Q: The target is a KTSC domain-containing protein.

Target sequence: MAEDVESYQVGWKHDGKYGKVVLFFEGGESHTIDYLSYEDYSAMVDMLRNEKPVWYDENRSLLATYKEPVGEEET

Starting minibinder sequence: DKEESIRIDIPKSNLNDDEVADVVEEYLRERGIIIKQILIFFDEKGRARSVYIIMYNVPMPLEEIAEELAKLLN

The two are predicted to dock like this:
Amino acid sequence: MAEDVESYQVGWKHDGKYGKVVLFFEGGESHTIDYLSYEDYSAMVDMLRNEKPVWYDENRSLLATYKEPVGEEET
Amino acid sequence: DKEESIRIDIPKSNLNDDEVADVVEEYLRERGIIIKQILIFFDEKGRARSVYIIMYNVPMPLEEIAEELAKLLN
């Protein structure tokens, strides 16, 4: 089951040279993706900032854009 | 504990999110690779355009993984 990312929090820890991303879901639950290299952090932040909606499937460790990949989404 | 990551462009893919994740999971797990995160970038028309994978315990060259997955996903 996938959940929409309602909001997110990001931070780069200069001293340790790693990034952290916190995803927030409806209902106040959160998930933390920690210890990201600069490249990995940048890719994830880029997705979260520029792509909406973004959703997360914790069972698959999957973060993806656009919830409905069924082809025809608008009209 | 060494993290590795790859980005794979899949401009010819017709796969949906479940299909992409299934292929990636099967390929990596068969080789003992642990998945930290899978990022799938879809365009607004619902087509998967690229996949970014963060992995642990990678026993083979990253280039080999990227090439094989590109074949499987495209």
């Amino acid at each position: 089951m996938a959940e929409d990312v309602e909001s997110y929090q990001v931070g780069w820890k200069h001293d340790g040279k790693y990034g952290k991303v916190v995803l927030f879901f409806e209902g106040g639950e959160s998930h933390t993706i920690d210890y990201l290299s600069y490249e990995d952090y940048s890719a994830m932040v880029d997705m979260l900032r520029n792509e909406k909606p973004v959703w997360y499937d914790e069972n698959r460790s999957l973060l993806a854009t656009y919830k409905e990949p069924v082809g025809e989404e608008e009209t | 504990d060494k993290e590795e990551s790859i980005r794979i462009d899949i401009p010819k893919s017709n796969l949906n999110d479940d299909e992409v994740a299934d292929v990636v999971e099967e390929y990596l797990r068969e080789r003992g690779i642990i998945i930290k995160q899978i990022l799938i970038f879809f365009d607004e028309k619902g087509r998967a355009r690229s996949v970014y994978i963060i992995m642990y315990n990678v026993p083979m060259p990253l280039e080999e993984i990227a090439e094989e997955l590109a074949k499987l996903l495209n």

A: The structures and binding effects discussed here are all computational predictions, not experimental measurements.

Q: The first round puts L39V into the binder's second strand. What happens?

A: It is predicted to be severely damaging. L39 nestles against the target's A43, M44, M47 and L63, whereas the valine variant cannot be placed reliably on the target. Valine is shorter and probably fails to fill this hydrophobic patch. The starting design remains the baseline.

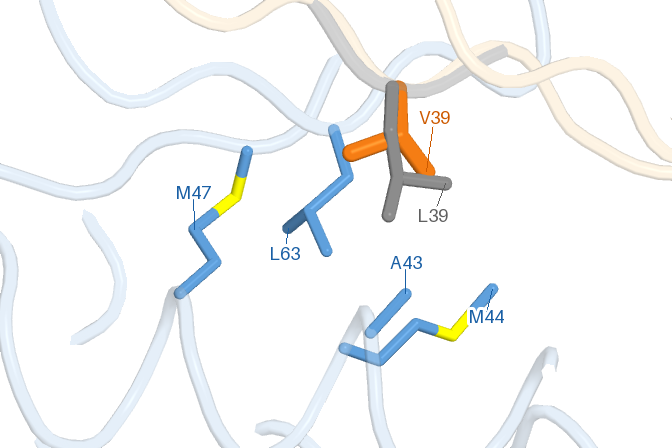
Binder substitution L39V, with the old side chain in gray, the new one in orange, and target residues A43, M44, M47 and L63 in blue. These views use one predicted model apiece and draw its polar contacts as dashes; the discussion ignores those that don't recur across predictions.

Q: What about F42Y, farther along that strand?

A: This variant is predicted to bind more weakly. F42 rests on the target's A64 and makes a backbone hydrogen bond to its T65. Tyrosine's extra hydroxyl may be hard to accommodate, but the modelled complex is too uncertain to show the cause.

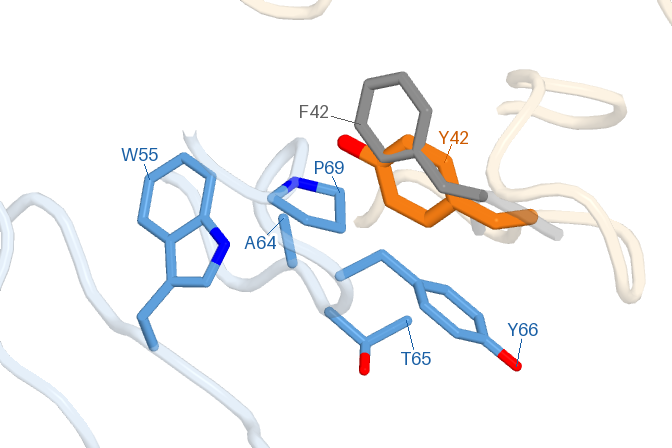
Binder substitution F42Y beside target residues W55, A64, T65, Y66 and P69.

Q: And I38D, also in the second strand?

A: A large predicted loss. I38 pairs its backbone with the target's S61 and L63, joining the two proteins strand to strand, while its side chain lies against target L62. No dependable binding mode emerges with aspartate, which plausibly suits neither the strand conformation nor that nonpolar neighbor.

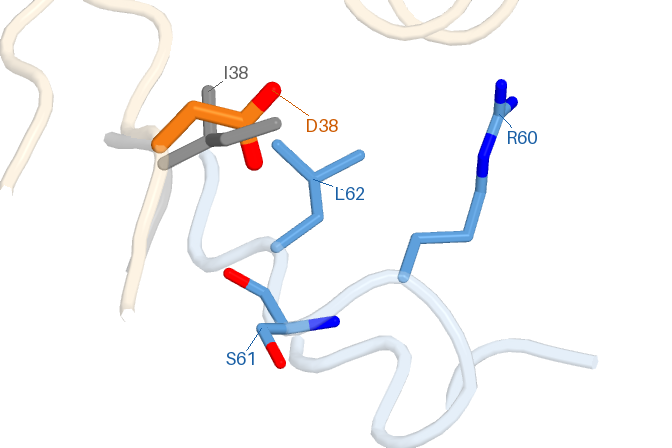
Binder substitution I38D, laid onto the earlier design's pose, with target residues R60, S61 and L62.

Q: How does L39Q fare?

A: It is predicted to bind far more weakly. Glutamine is long enough to replace leucine, but would bring a polar amide among the target's A43, M44, M47 and L63. The variant has no trustworthy placement, and the likely lesson is that this site needs hydrophobicity as well as reach.

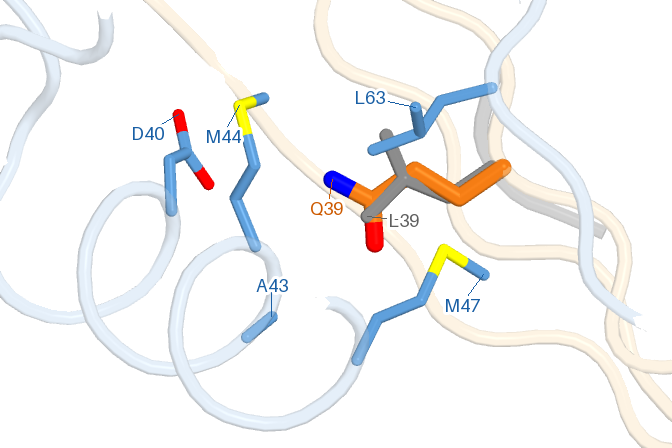
Binder substitution L39Q among target residues D40, A43, M44, M47 and L63.

Q: What does E25L do in the binder's first helix?

A: The substitution is predicted to be damaging. E25 forms a salt bridge with the target's R60, which uncharged leucine cannot do. Losing that attraction is a reasonable explanation, although how this variant would sit on the target is unresolved.

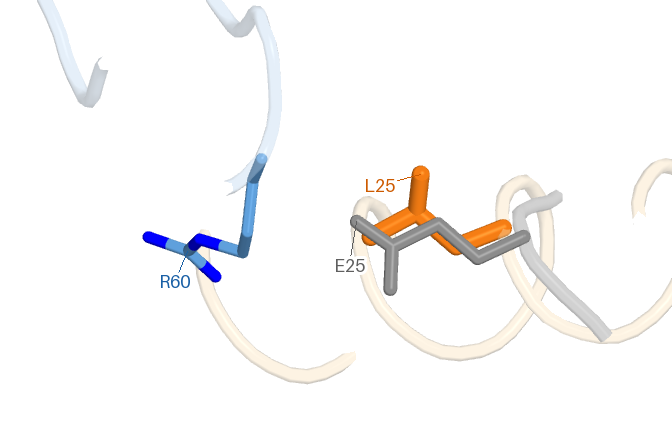
Binder substitution E25L with target residue R60.

Q: Back in the second strand, what comes of I38L?

A: It is predicted to be tolerated, with little change. Leucine keeps the backbone hydrogen bonds to the target's S61 and L63 and the contact with its L62. The binder's Y52 also picks up a hydrogen bond to the backbone of target D40, without evident benefit. Either hydrophobic isomer seems to serve, and the baseline keeps I38.

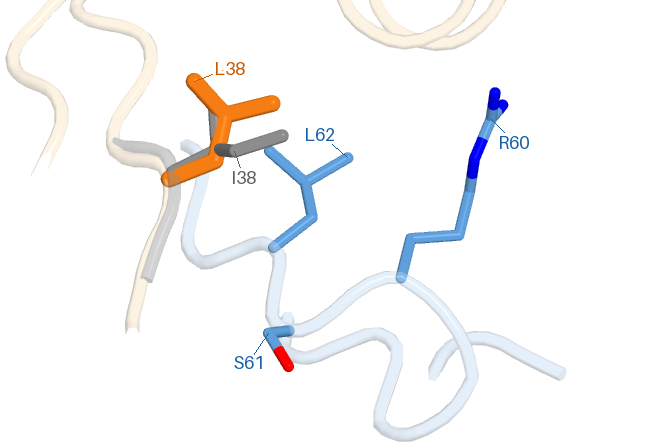
Binder substitution I38L next to target residues R60, S61 and L62.

Q: The next round is D22E, in the first helix. What is the result?

A: A predicted loss. D22 makes a salt bridge to the target's R60, but glutamate only grazes that arginine. Since the charge is unchanged, the extra methylene probably puts the carboxylate in a poorer position for pairing.

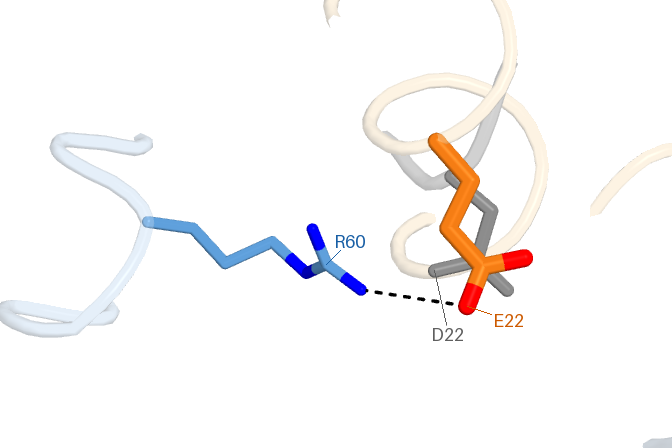
Binder substitution D22E with target residue R60.

Q: And D17Q, in the same helix?

A: The predicted effect is neutral, so the baseline stands. D17 leans on the target's W55, while glutamine touches its L62 instead. The exchange appears to be roughly even.

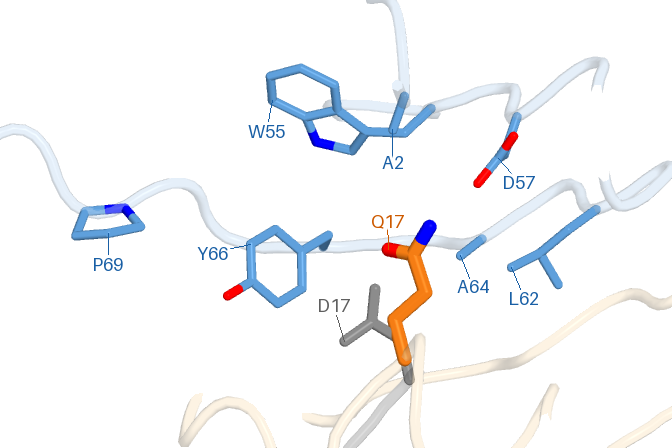
Binder substitution D17Q with target residues including W55, D57, L62 and A64.

Q: How does Q37F, in the second strand, compare?

A: It is predicted to bind more tightly. Q37 contacts only I33 on the target. Phenylalanine keeps that contact and extends to the target's M44, Y56, S61, L62 and L63, and covering this largely hydrophobic surface with a ring probably explains the result. The binder's D18 also ends up near the like-charged target D57, a possible small cost. The Q37F variant becomes the baseline.

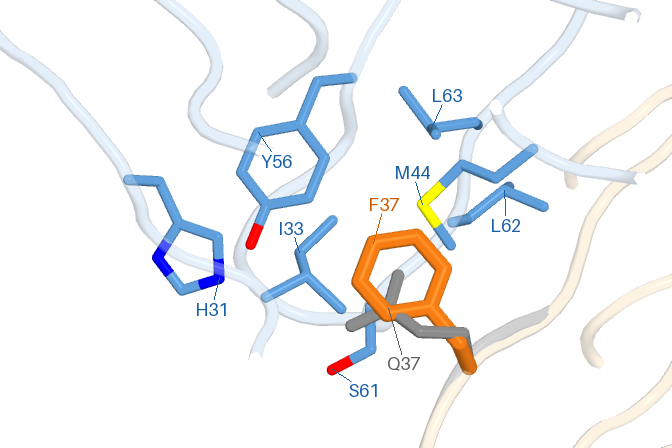
Binder substitution Q37F among target residues H31, I33, M44, Y56, S61, L62 and L63.

Q: On that baseline, what does Y52K do in the third strand?

A: It is predicted to be highly damaging. Y52 lies across the target's D40 and A43 and hydrogen bonds to that aspartate. Lysine could in principle pair with the acid, yet no convincing complex results. A flexible, charged chain apparently cannot replace the ring and its hydroxyl.

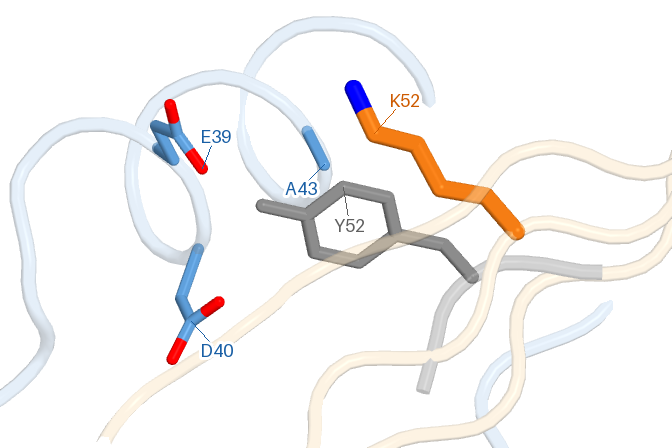
Binder substitution Y52K near target residues E39, D40 and A43.

Q: What happens with F37K?

A: Binding is predicted to be much weaker than for the baseline. The ring that spans the target's I33, M44, Y56 and S61 through L63 is gone, and the binder's position becomes uncertain. Burying lysine's charge against that surface would probably be costly.

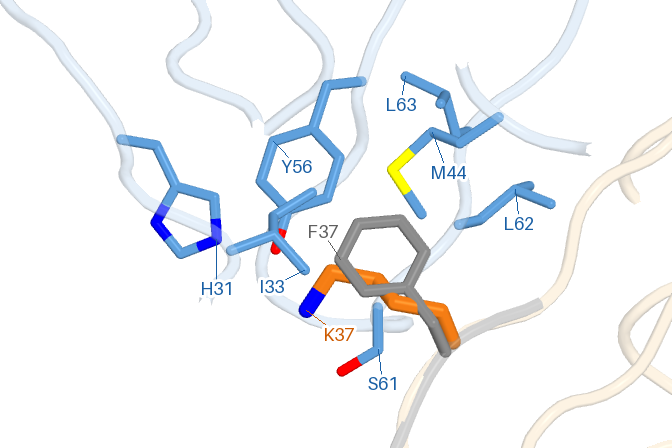
Binder substitution F37K with target residues including I33, M44, Y56 and L63.

Q: And the opposite charge, F37E?

A: That too is a large predicted loss, with no reliable structure to inspect. Glutamate gives up the same aromatic packing. With both charges faring badly, the site seems to favor nonpolar bulk, and F37 stays.

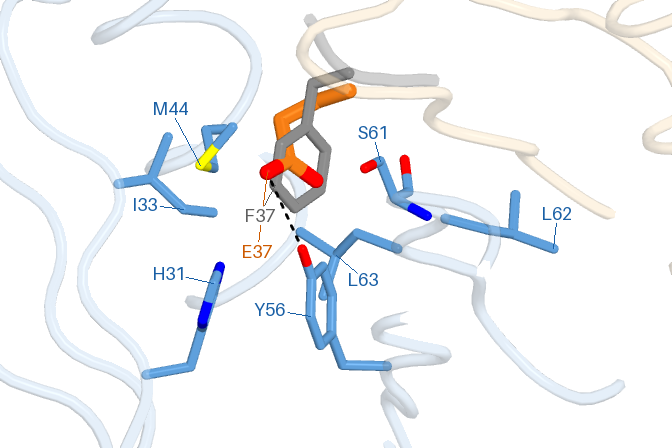
Binder substitution F37E with target residues including I33, M44, Y56 and L63.

Q: What does the round with L39R show?

A: Arginine is predicted to be very damaging here. Its contacts cannot be assigned with confidence, but it would put a charge where leucine meets the target's A43, M44, M47 and L63. Together with valine and glutamine, it suggests a site selective for both size and nonpolar character.

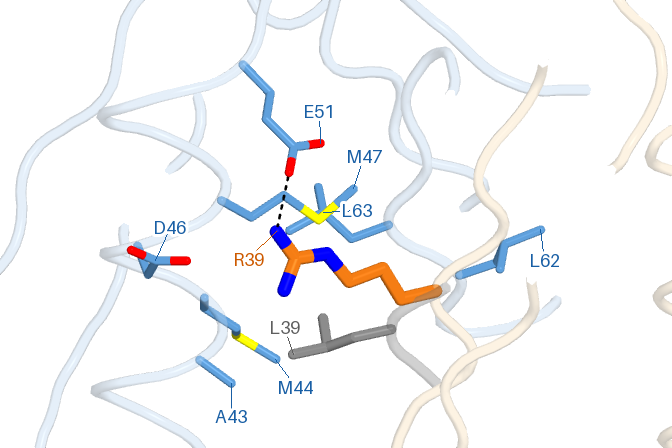
Binder substitution L39R with target residues including M44, D46, M47, E51 and L63.

Q: How about D18P, early in the first helix?

A: It is predicted to be tolerated, with no clear change, and the baseline keeps D18. The aspartate has a salt bridge and a backbone hydrogen bond to the target's R60, but also sits near its acidic D57. Proline hardly meets R60, and the binder's A21 loses contact with that arginine too. Relief from charge repulsion may offset these losses, and proline often fits near the start of a helix.

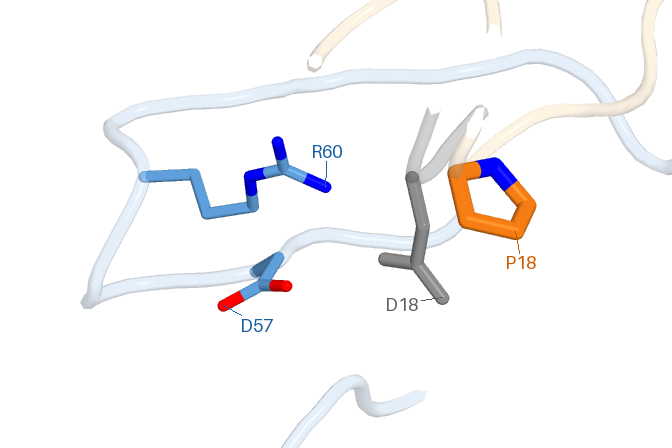
Binder substitution D18P beside target residues D57 and R60.

Q: Farther along that helix, what about E25W?

A: This variant is predicted to bind far more weakly. Like leucine, tryptophan cannot keep the salt bridge from E25 to the target's R60. Its bulk may add a further penalty, though without a credible arrangement of the complex that remains an inference.

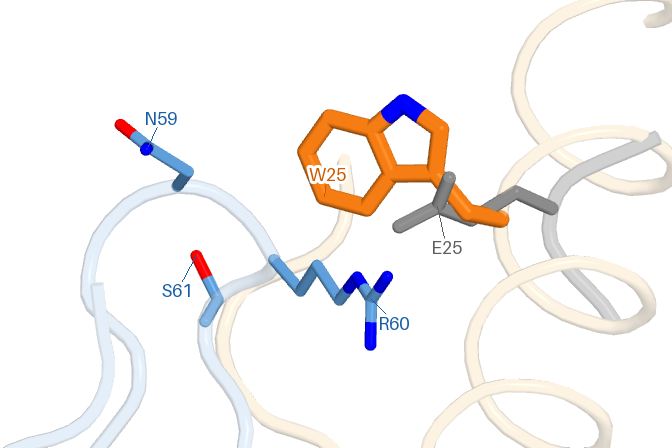
Binder substitution E25W near target residues N59, R60 and S61.

Q: What is the outcome of F42S, in the second strand?

A: It is predicted to be advantageous, and joins Q37F in the baseline. Before the substitution, F42 lies against the target's A64, T65 and Y66. Serine gives up that packing but retains the backbone hydrogen bond to T65. Elsewhere, the binder's D17 now touches target A64, while the binder's A21 parts from target R60. These contacts do not readily explain the improvement. Given the tyrosine result, a small side chain may simply fit more easily.

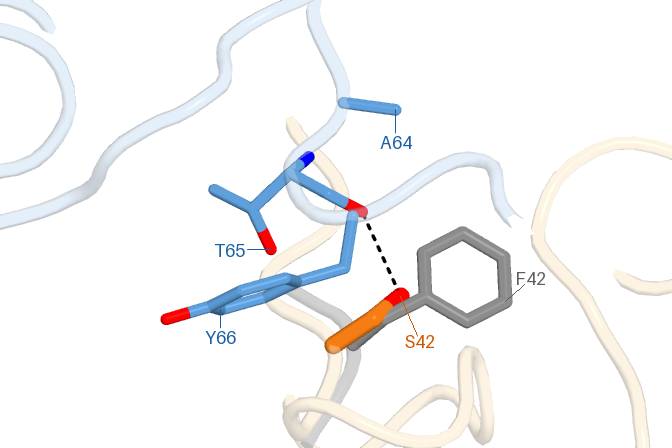
Binder substitution F42S beside target residues A64, T65 and Y66.

Q: And F41R, at the neighboring position?

A: A predicted gain, and the substitution is carried forward. F41 touches only M47 on the target. Arginine preserves that contact, rests against the target's E51 and T65, and forms salt bridges with its D46 and E51. It seems suited to this boundary between nonpolar and acidic surface, with a hydrocarbon stem to cover the methionine and a charged tip to reach the carboxylates.

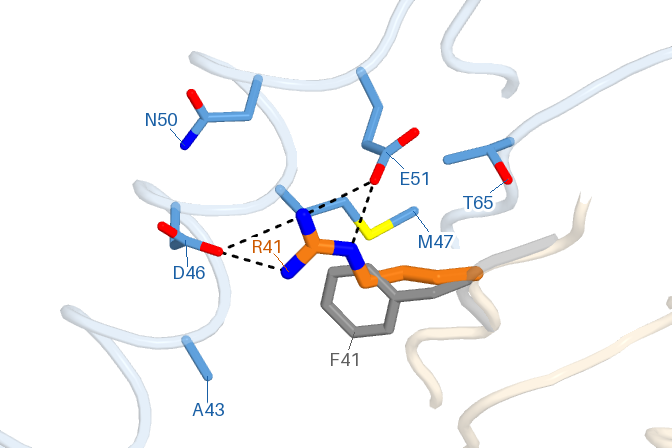
Binder substitution F41R among target residues A43, D46, M47, N50, E51 and T65.

Q: Which design ranks best overall?

A: The one combining Q37F, F41R and F42S. It is predicted to bind far more tightly than the starting design, and its interface is modelled with confidence.

Its sequence: DKEESIRIDIPKSNLNDDEVADVVEEYLRERGIIIKFILIRSDEKGRARSVYIIMYNVPMPLEEIAEELAKLLN

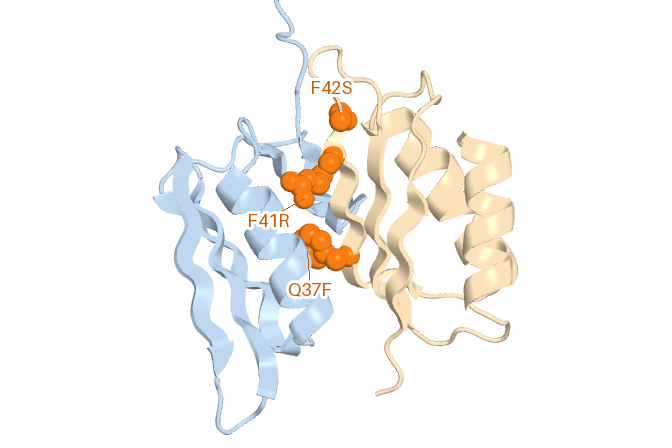
The whole final complex, with the target in pale blue, the binder in pale orange, and side chains that differ from the start as orange spheres.

Q: What does this target want from a binder?

A: The predictions favor a binder strand that pairs with the target's S61, L63 and T65, here through the backbones of I38 and I40, and carries hydrophobic side chains at its center. On the binder, that means phenylalanine at 37, isoleucine or leucine at 38, and leucine at 39. Farther along, they favor arginine at 41, facing the target's D46 and E51, and a small serine over an aromatic ring at 42.

Around that strand, they favor keeping the binder's Y52 against target D40 and A43, and the binder's acidic D22 and E25 paired with target R60. Binder positions 17 and 18 look more forgiving, though each has only one substitution to judge by.

The predictions argue against charged side chains at binder positions 37 to 39, a shorter or polar residue at 39, lysine at 52, a longer acid at 22, and hydrophobic replacements for the acid at 25.